# Designing a minibinder against a Bacillales acyl-CoA thioesterase

The target was an acyl-CoA thioesterase from Bacillales.

Target sequence: MAKPTYIVPSLEEWLKSFEFYSTVKVRYCETDMSGHVNNISYLVYLEQARGEYLLSLGAFNSSTTVVTADIWCHYHSEAFYADQLVVGVRVARLGNSSVDLEYCIIAAQDRRLVATAAGTIVMVDMQTKKPIPIPDPIRMSLNLS

Starting minibinder: DEERNDRLYQLIEERASDEEAEALIVIMAFYPLYSDEELVARFERKGVDPDIVREAIRIVDEQ

Predicted starting complex, target first:
Amino acid sequence: MAKPTYIVPSLEEWLKSFEFYSTVKVRYCETDMSGHVNNISYLVYLEQARGEYLLSLGAFNSSTTVVTADIWCHYHSEAFYADQLVVGVRVARLGNSSVDLEYCIIAAQDRRLVATAAGTIVMVDMQTKKPIPIPDPIRMSLNLS
Amino acid sequence: DEERNDRLYQLIEERASDEEAEALIVIMAFYPLYSDEELVARFERKGVDPDIVREAIRIVDEQ
Repeated sequence: MAKPTYIVPSLEEWLKSFEFYSTVKVRYCETDMSGHVNNISYLVYLEQARGEYLLSLGAFNSSTTVVTADIWCHYHSEAFYADQLVVGVRVARLGNSSVDLEYCIIAAQDRRLVATAAGTIVMVDMQTKKPIPIPDPIRMSLNLS
Repeated sequence: DEERNDRLYQLIEERASDEEAEALIVIMAFYPLYSDEELVARFERKGVDPDIVREAIRIVDEQ
């Protein structure tokens, strides 16, 4: 299978572009009967890391939040109970109200590439749920990431 | 390998700082992609003691 189109210019260079990381140790309840991490758990790891990233930039307050427009996840190898995972998050592109994010998941113990992902979030007004322009301070922080 | 991983987890457990523990896990995952200097600089910007970073690098590099 060809590598996902968002992994550019190469896997190695793309992995080096990540500055933000979050960690998670795989718990027993996140695995299926075969001992492998179930597909839903991967999406939880991605959402958690995204939340931590955005929180670190001050993107959440009483009047603004984000909604997910899409997410696509590509599995490269399996993860198992007790794996120590590292989840990277990076900005690929900024729109007026939207942010294209990319992610990697590495099993630290043996440096396995477990998953990669890409997806778009939209900044919205908390009450109206309508898109708003990315506030300038947050936009600057996202560009520095 | 399993023995190297056990030593790295021992180092992680010995640290009081969540930032230090996280840094060690990230180094475990990404070391081959970066030079020692790049790793030290990256985590020093995040407030992690350079000596801790260098200790983790020594453990990872011993195999």

All structures and binding effects described here were predicted by computer rather than measured.

1. Val26→Tyr, in the binder's second helix, was predicted to be damaging. Valine had rested against the target's Tyr21, whereas the tyrosine variant could not be placed on the target with confidence. A large aromatic ring may not have fitted where the compact valine sat. The starting design remained the parent.

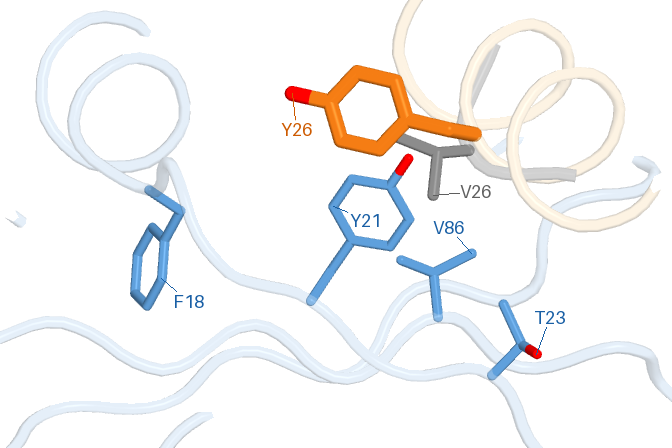
Val26→Tyr near the target's Tyr21, Thr23 and Val86, with the old side chain in gray, the new one in orange and target residues in blue. These views use one predicted model apiece and draw its polar contacts as dashes; the description keeps to bonds found in a majority of the models.

2. Pro32→Asp was predicted to be highly advantageous. Proline had simply leaned against the target's Arg111, while aspartate kept that contact and added a salt bridge. The binder's Tyr31 also began to lie against the arginine and hydrogen bond to it, although Met28 lost its backbone hydrogen bond there. Giving Arg111 an oppositely charged partner probably explained much of the gain. This variant became the parent.

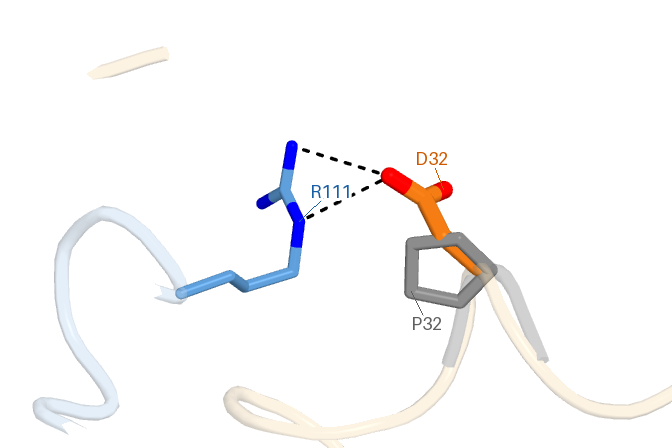
Pro32→Asp beside the target's Arg111.

3. The prediction for Tyr34→Asp was severely damaging. From the loop after the second helix, tyrosine had lain along the target's Lys16 and hydrogen bonded to its backbone. With aspartate, no reliable binding arrangement emerged. An acid near a lysine can look attractive, but this short side chain presumably lacked the ring's reach and surface.

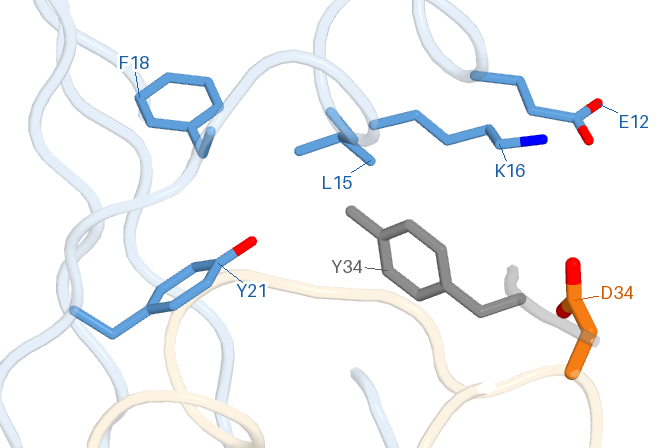
Tyr34→Asp, overlaid on the parent's pose, near the target's Leu15, Lys16 and Phe18.

4. Tyr31→Leu was predicted to be very damaging. Tyrosine had offered the target's Arg111 both a packing surface and a hydrogen bond, and leucine only grazed it. A new contact between the binder's Val26 and the target's Val86 did not compensate. Arginine's flat, charged tip pairs well with aromatic and polar groups, and leucine has neither.

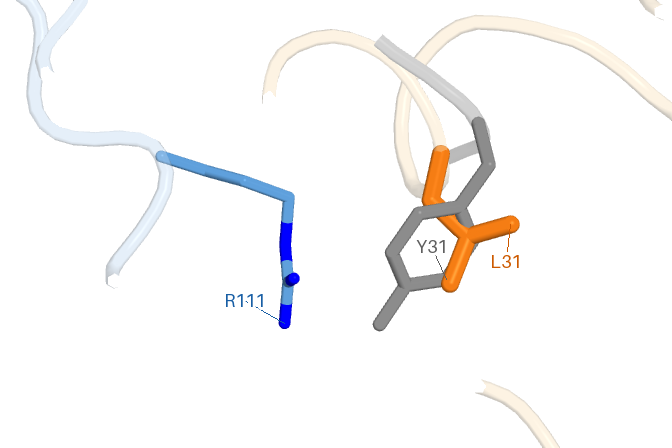
Tyr31→Leu beside the target's Arg111.

5. Together, Glu2→Arg, Glu3→Ala and Val60→Ile were predicted to be advantageous. None of these positions touched the target consistently before or after, so the contacts did not explain the gain. The swaps made the binder's N-terminus less acidic and slightly enlarged a side chain in its fourth helix, but their effects could not be separated. All three passed into the new parent.

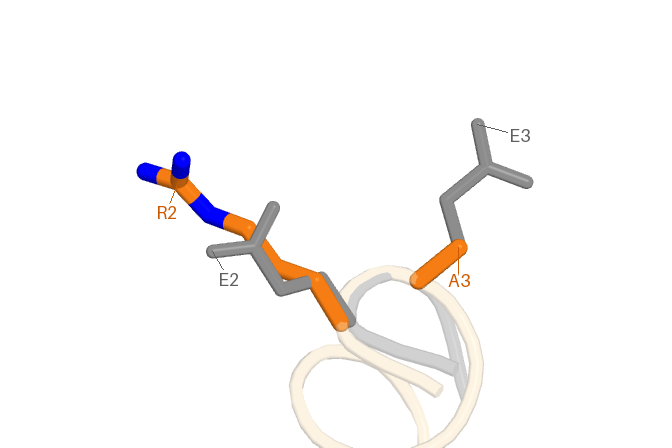
Glu2→Arg and Glu3→Ala, with no target residue near enough to be drawn.

6. Combining Met28→Ile, Ala29→Tyr and Tyr34→Asp was predicted to be severely damaging. In the parent, Met28 had touched the target's Ala108, and Ala29 had nestled among Val86, Ile106 and Ala108. The variant had no dependable position on the target. Tyrosine might have crowded the alanine's site, but Tyr34→Asp had already caused the same failure alone, so little could be concluded about the other two swaps.

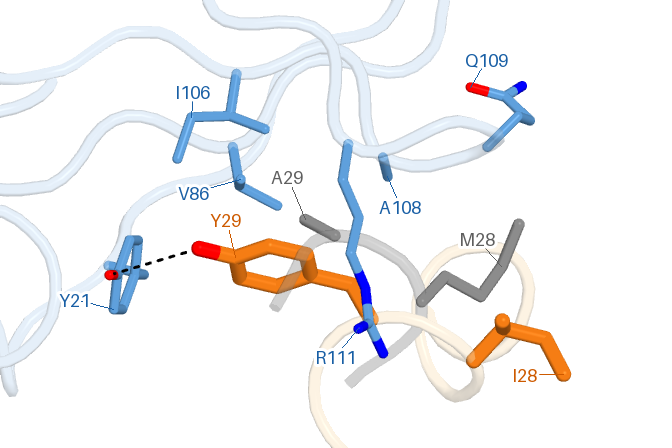
Ala29→Tyr and Met28→Ile near the target's Val86, Ile106 and Ala108.

7. A variant with Asp1→Gly, Met28→Glu and Ile52→Leu was predicted to be advantageous. Glu28 kept methionine's contact with the target's Ala108, and position 52 stayed out of the interface. The binder's first residue shifted from brushing Arg111 to brushing Phe80, Tyr81 and Asp83. Its Arg4 no longer sat near the like-charged Arg111, although Asn5 and Tyr9 lost their hydrogen bonds to the target's Gln109. Elsewhere, the binder's Lys46 gained a salt bridge to Glu19, and its Glu22 met the target's Ser22. Better charge pairing may have helped, but no single swap could take the credit. This became the parent.

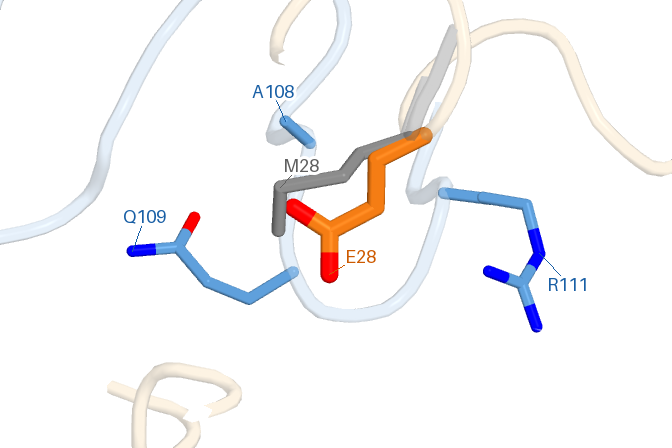
Met28→Glu near the target's Ala108, Gln109 and Arg111.

8. Gly1→Ala, Arg2→Lys and Val26→Ile were jointly predicted to be very damaging. In the parent, Arg2 had come to form a salt bridge with the target's Asp110, whereas lysine only skimmed Gln109 and Asp110. Ala1 made just a glancing contact, and Ile26 retained valine's partners, Tyr21 and Val86. The binder's Lys46 also lost its salt bridge and hydrogen bond to Glu19. Those broken links plausibly contributed, even though each swap looked conservative on paper.

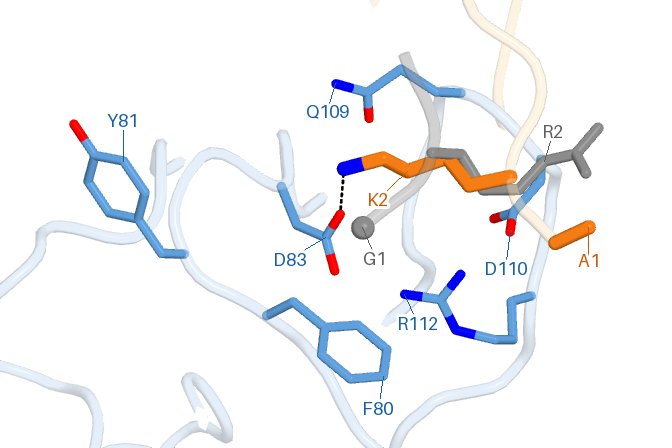
Arg2→Lys and Gly1→Ala near the target's Tyr81, Asp83, Gln109 and Asp110.

9. Glu22→Ser was predicted to be tolerated, with essentially no change. The binder's glutamate had lain across the target's Ser22 and Thr23, hydrogen bonding to the threonine's backbone and side chain. Serine kept only the side-chain bond, while the backbone of the binder's Glu28 picked up a hydrogen bond to Arg111. A small polar group seemed sufficient at this strand, but with no gain the parent kept glutamate.

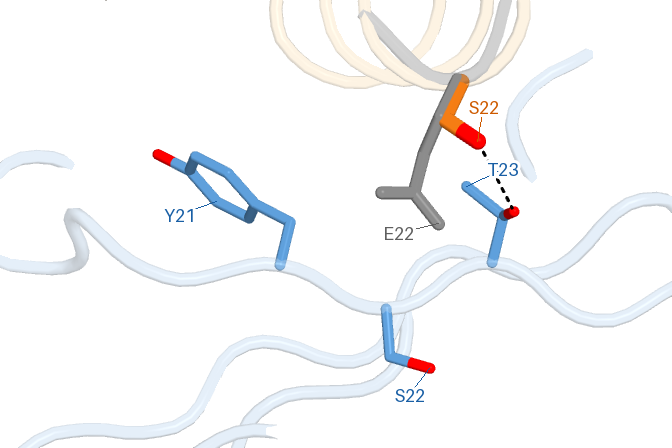
The binder's Glu22→Ser beside the target's Tyr21, Ser22 and Thr23.

10. The combination of Ala29→Leu, Glu38→Arg and Arg42→Lys was predicted to be severely damaging. No trustworthy complex emerged. Ala29 had fitted against the target's Val86, Ile106 and Ala108, where leucine may have been too bulky. Arg42, in the third helix, had formed a salt bridge with Glu19 and a hydrogen bond to the backbone of Phe18, which lysine might not have reproduced. Glu38 had no lasting target contact, but reversing its charge could also have mattered.

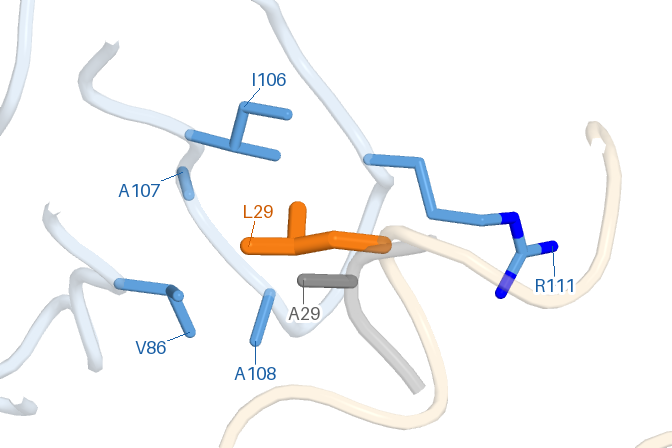
Ala29→Leu, overlaid on the parent's pose, near the target's Val86, Ile106 and Ala108.

11. Leu33→Tyr, Arg45→His and Ile60→Glu made a variant predicted to be highly damaging. Tyr33 kept leucine's contact with the target's Leu15 and also reached Glu12, while Glu60 formed a new salt bridge with Arg111. However, His45 gave up arginine's salt bridge to Glu19, the binder's Lys46 lost its own, and its Arg2 moved near the like-charged Arg111. The weakened pairing around Glu19 may have outweighed the new contacts.

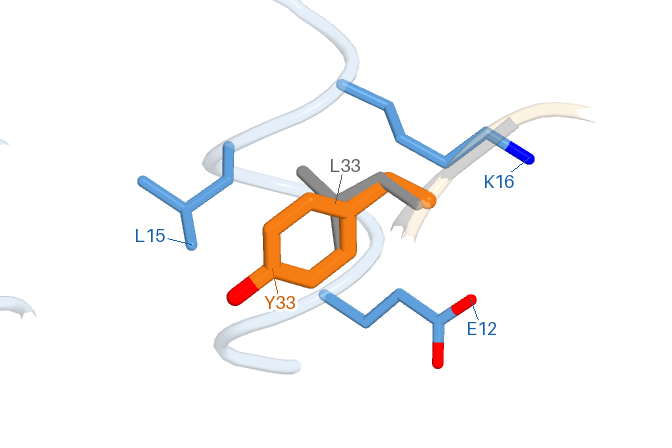
Leu33→Tyr near the target's Glu12, Leu15 and Lys16.

12. Glu44→Ser was predicted to be tolerated, leaving the design about level with the parent. Neither side chain engaged the target from this spot in the third helix, which was consistent with the neutral result. The swap was not carried forward.

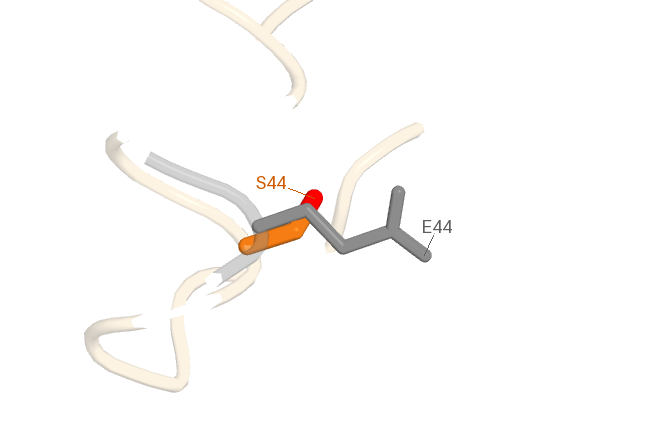
Glu44→Ser, with no target residue within drawing distance.

13. For Glu28→Asp, Tyr34→Gln and Arg42→Ile together, the predicted effect was severely damaging. The variant's placement became uncertain. The original residues had contacted the target's Ala108, Lys16, and Phe18 and Glu19, respectively. Isoleucine could not supply arginine's salt bridge, and glutamine, like aspartate before it, lacked tyrosine's ring. Either loss could have mattered, as could the shorter acid at position 28.

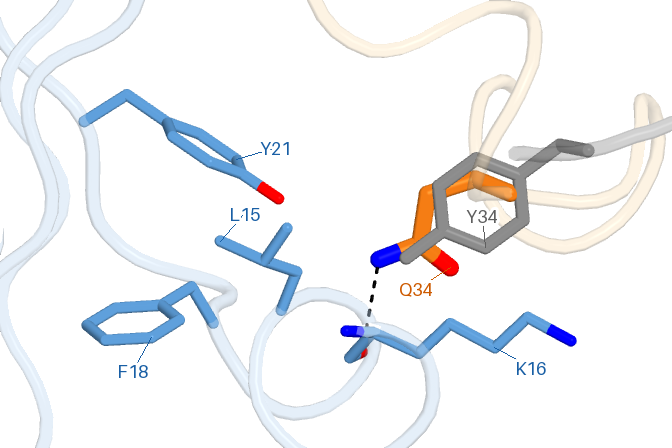
Tyr34→Gln near the target's Leu15, Lys16 and Phe18.

14. Gly1→Met, Leu33→His and Glu38→Trp were predicted to be very damaging as a set. Leucine had sat against the target's helical Leu15, but the more polar histidine only brushed Glu12, Leu15 and Lys16. Neither Met1 nor Trp38 held a target contact. The binder's Arg42 and Lys46 both lost their salt bridges to Glu19, so poorer hydrophobic packing and poorer charge pairing were each possible causes.

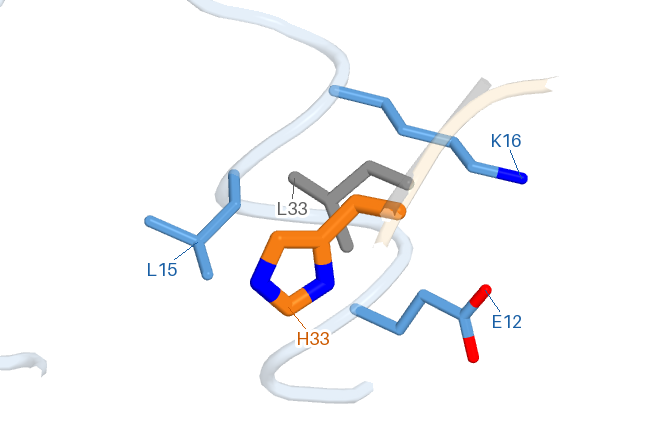
Leu33→His near the target's Glu12, Leu15 and Lys16.

15. Adding a hydroxyl with Phe30→Tyr was predicted to be damaging. The ring still sat among the target's Leu15, Tyr21 and Ile106, and it gained hydrogen bonds to Tyr21 and the backbone of Leu15. The contacts alone therefore did not account for the decline. One possibility was that burying a polar group in this largely hydrophobic site cost more than the new bonds returned.

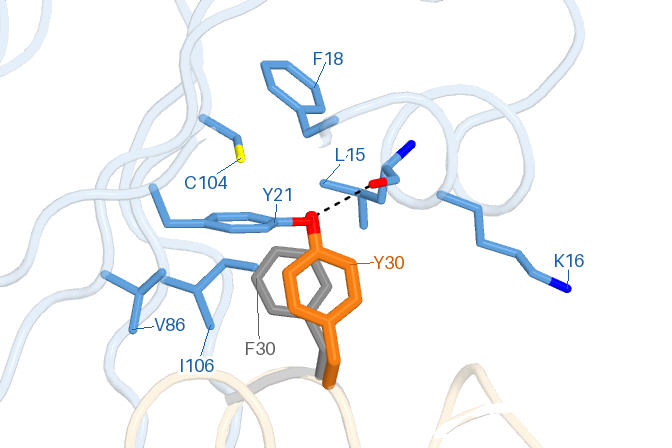
Phe30→Tyr among the target's Leu15, Tyr21 and Ile106.

16. On its own, Glu38→Val was predicted to be highly damaging. Neither residue made a persistent target contact, yet the binder's Lys46 lost its salt bridge to Glu19. The effect was presumably indirect. Glutamate may have steadied the third helix and its basic side chains, and β-branched valine is generally a poorer helix former.

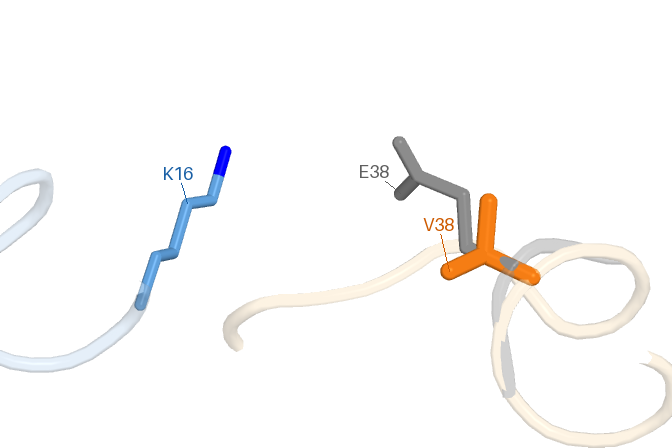
Glu38→Val with the target's Lys16.

17. Ala3→Val, Ile25→Val and Glu38→Asp were together predicted to be damaging. Position 3 still just skimmed the target's Gln109, Val25 kept isoleucine's contacts with Thr23 and Gln84, and Asp38 stayed clear of the target. The contacts offered no clear explanation. Valine may have filled the space at position 25 less well, or aspartate, also a weak helix former, may have unsettled the third helix despite keeping the charge.

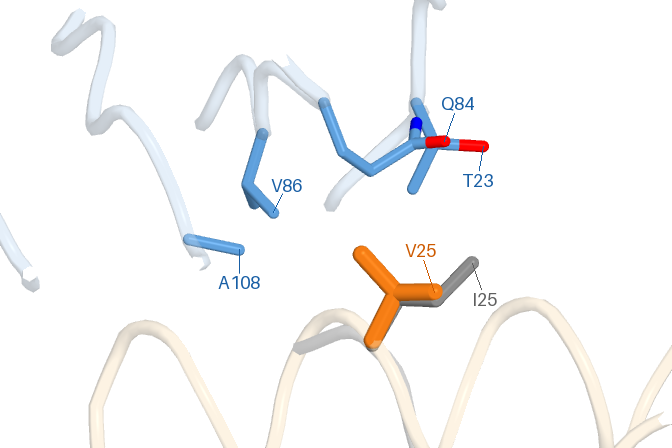
Ile25→Val near the target's Thr23, Gln84 and Val86.

The best design overall was variant 7, which carried Asp1→Gly, Glu2→Arg, Glu3→Ala, Met28→Glu, Pro32→Asp, Ile52→Leu and Val60→Ile. It was predicted to be far better than the starting design, and its interface was modelled with confidence.

Final sequence: GRARNDRLYQLIEERASDEEAEALIVIEAFYDLYSDEELVARFERKGVDPDLVREAIRIIDEQ

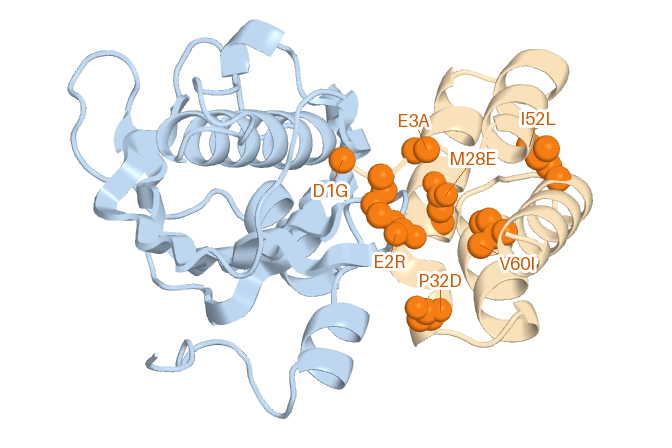
The whole final complex, with the target in pale blue, the binder in pale orange and side chains that differ from the start as orange spheres.

Against this target, the predictions favored a second helix with closely fitting nonpolar side chains. The binder's Val26, Ala29, Phe30 and Leu33 covered the patch formed by the target's Leu15, Tyr21, Val86, Ile106 and Ala108, with Ile25 alongside at Thr23 and Gln84. Tyrosine was disfavored at both 26 and 30. Keeping alanine at 29 and leucine at 33 looked prudent, although their replacements were only tried in combination.

Around that patch, the predictions favored specific polar partners. The target's Arg111 was well served by an acid at binder position 32, the clearest single gain, and by a tyrosine at 31. Its Lys16 was best matched by Tyr34, and its Glu19 by the basic trio of Arg42, Arg45 and Lys46. The binder's Arg2 added a salt bridge to Asp110, while its positions 22 and 44 accepted serine.

The changes to avoid, by these predictions, were removing the tyrosine at 31 or 34, adding bulk or polarity in the hydrophobic center, and disturbing the salt bridges to the target's Glu19. The binder's Glu38 was also worth keeping, even without a steady target contact, since every variant that replaced it was predicted to fare worse.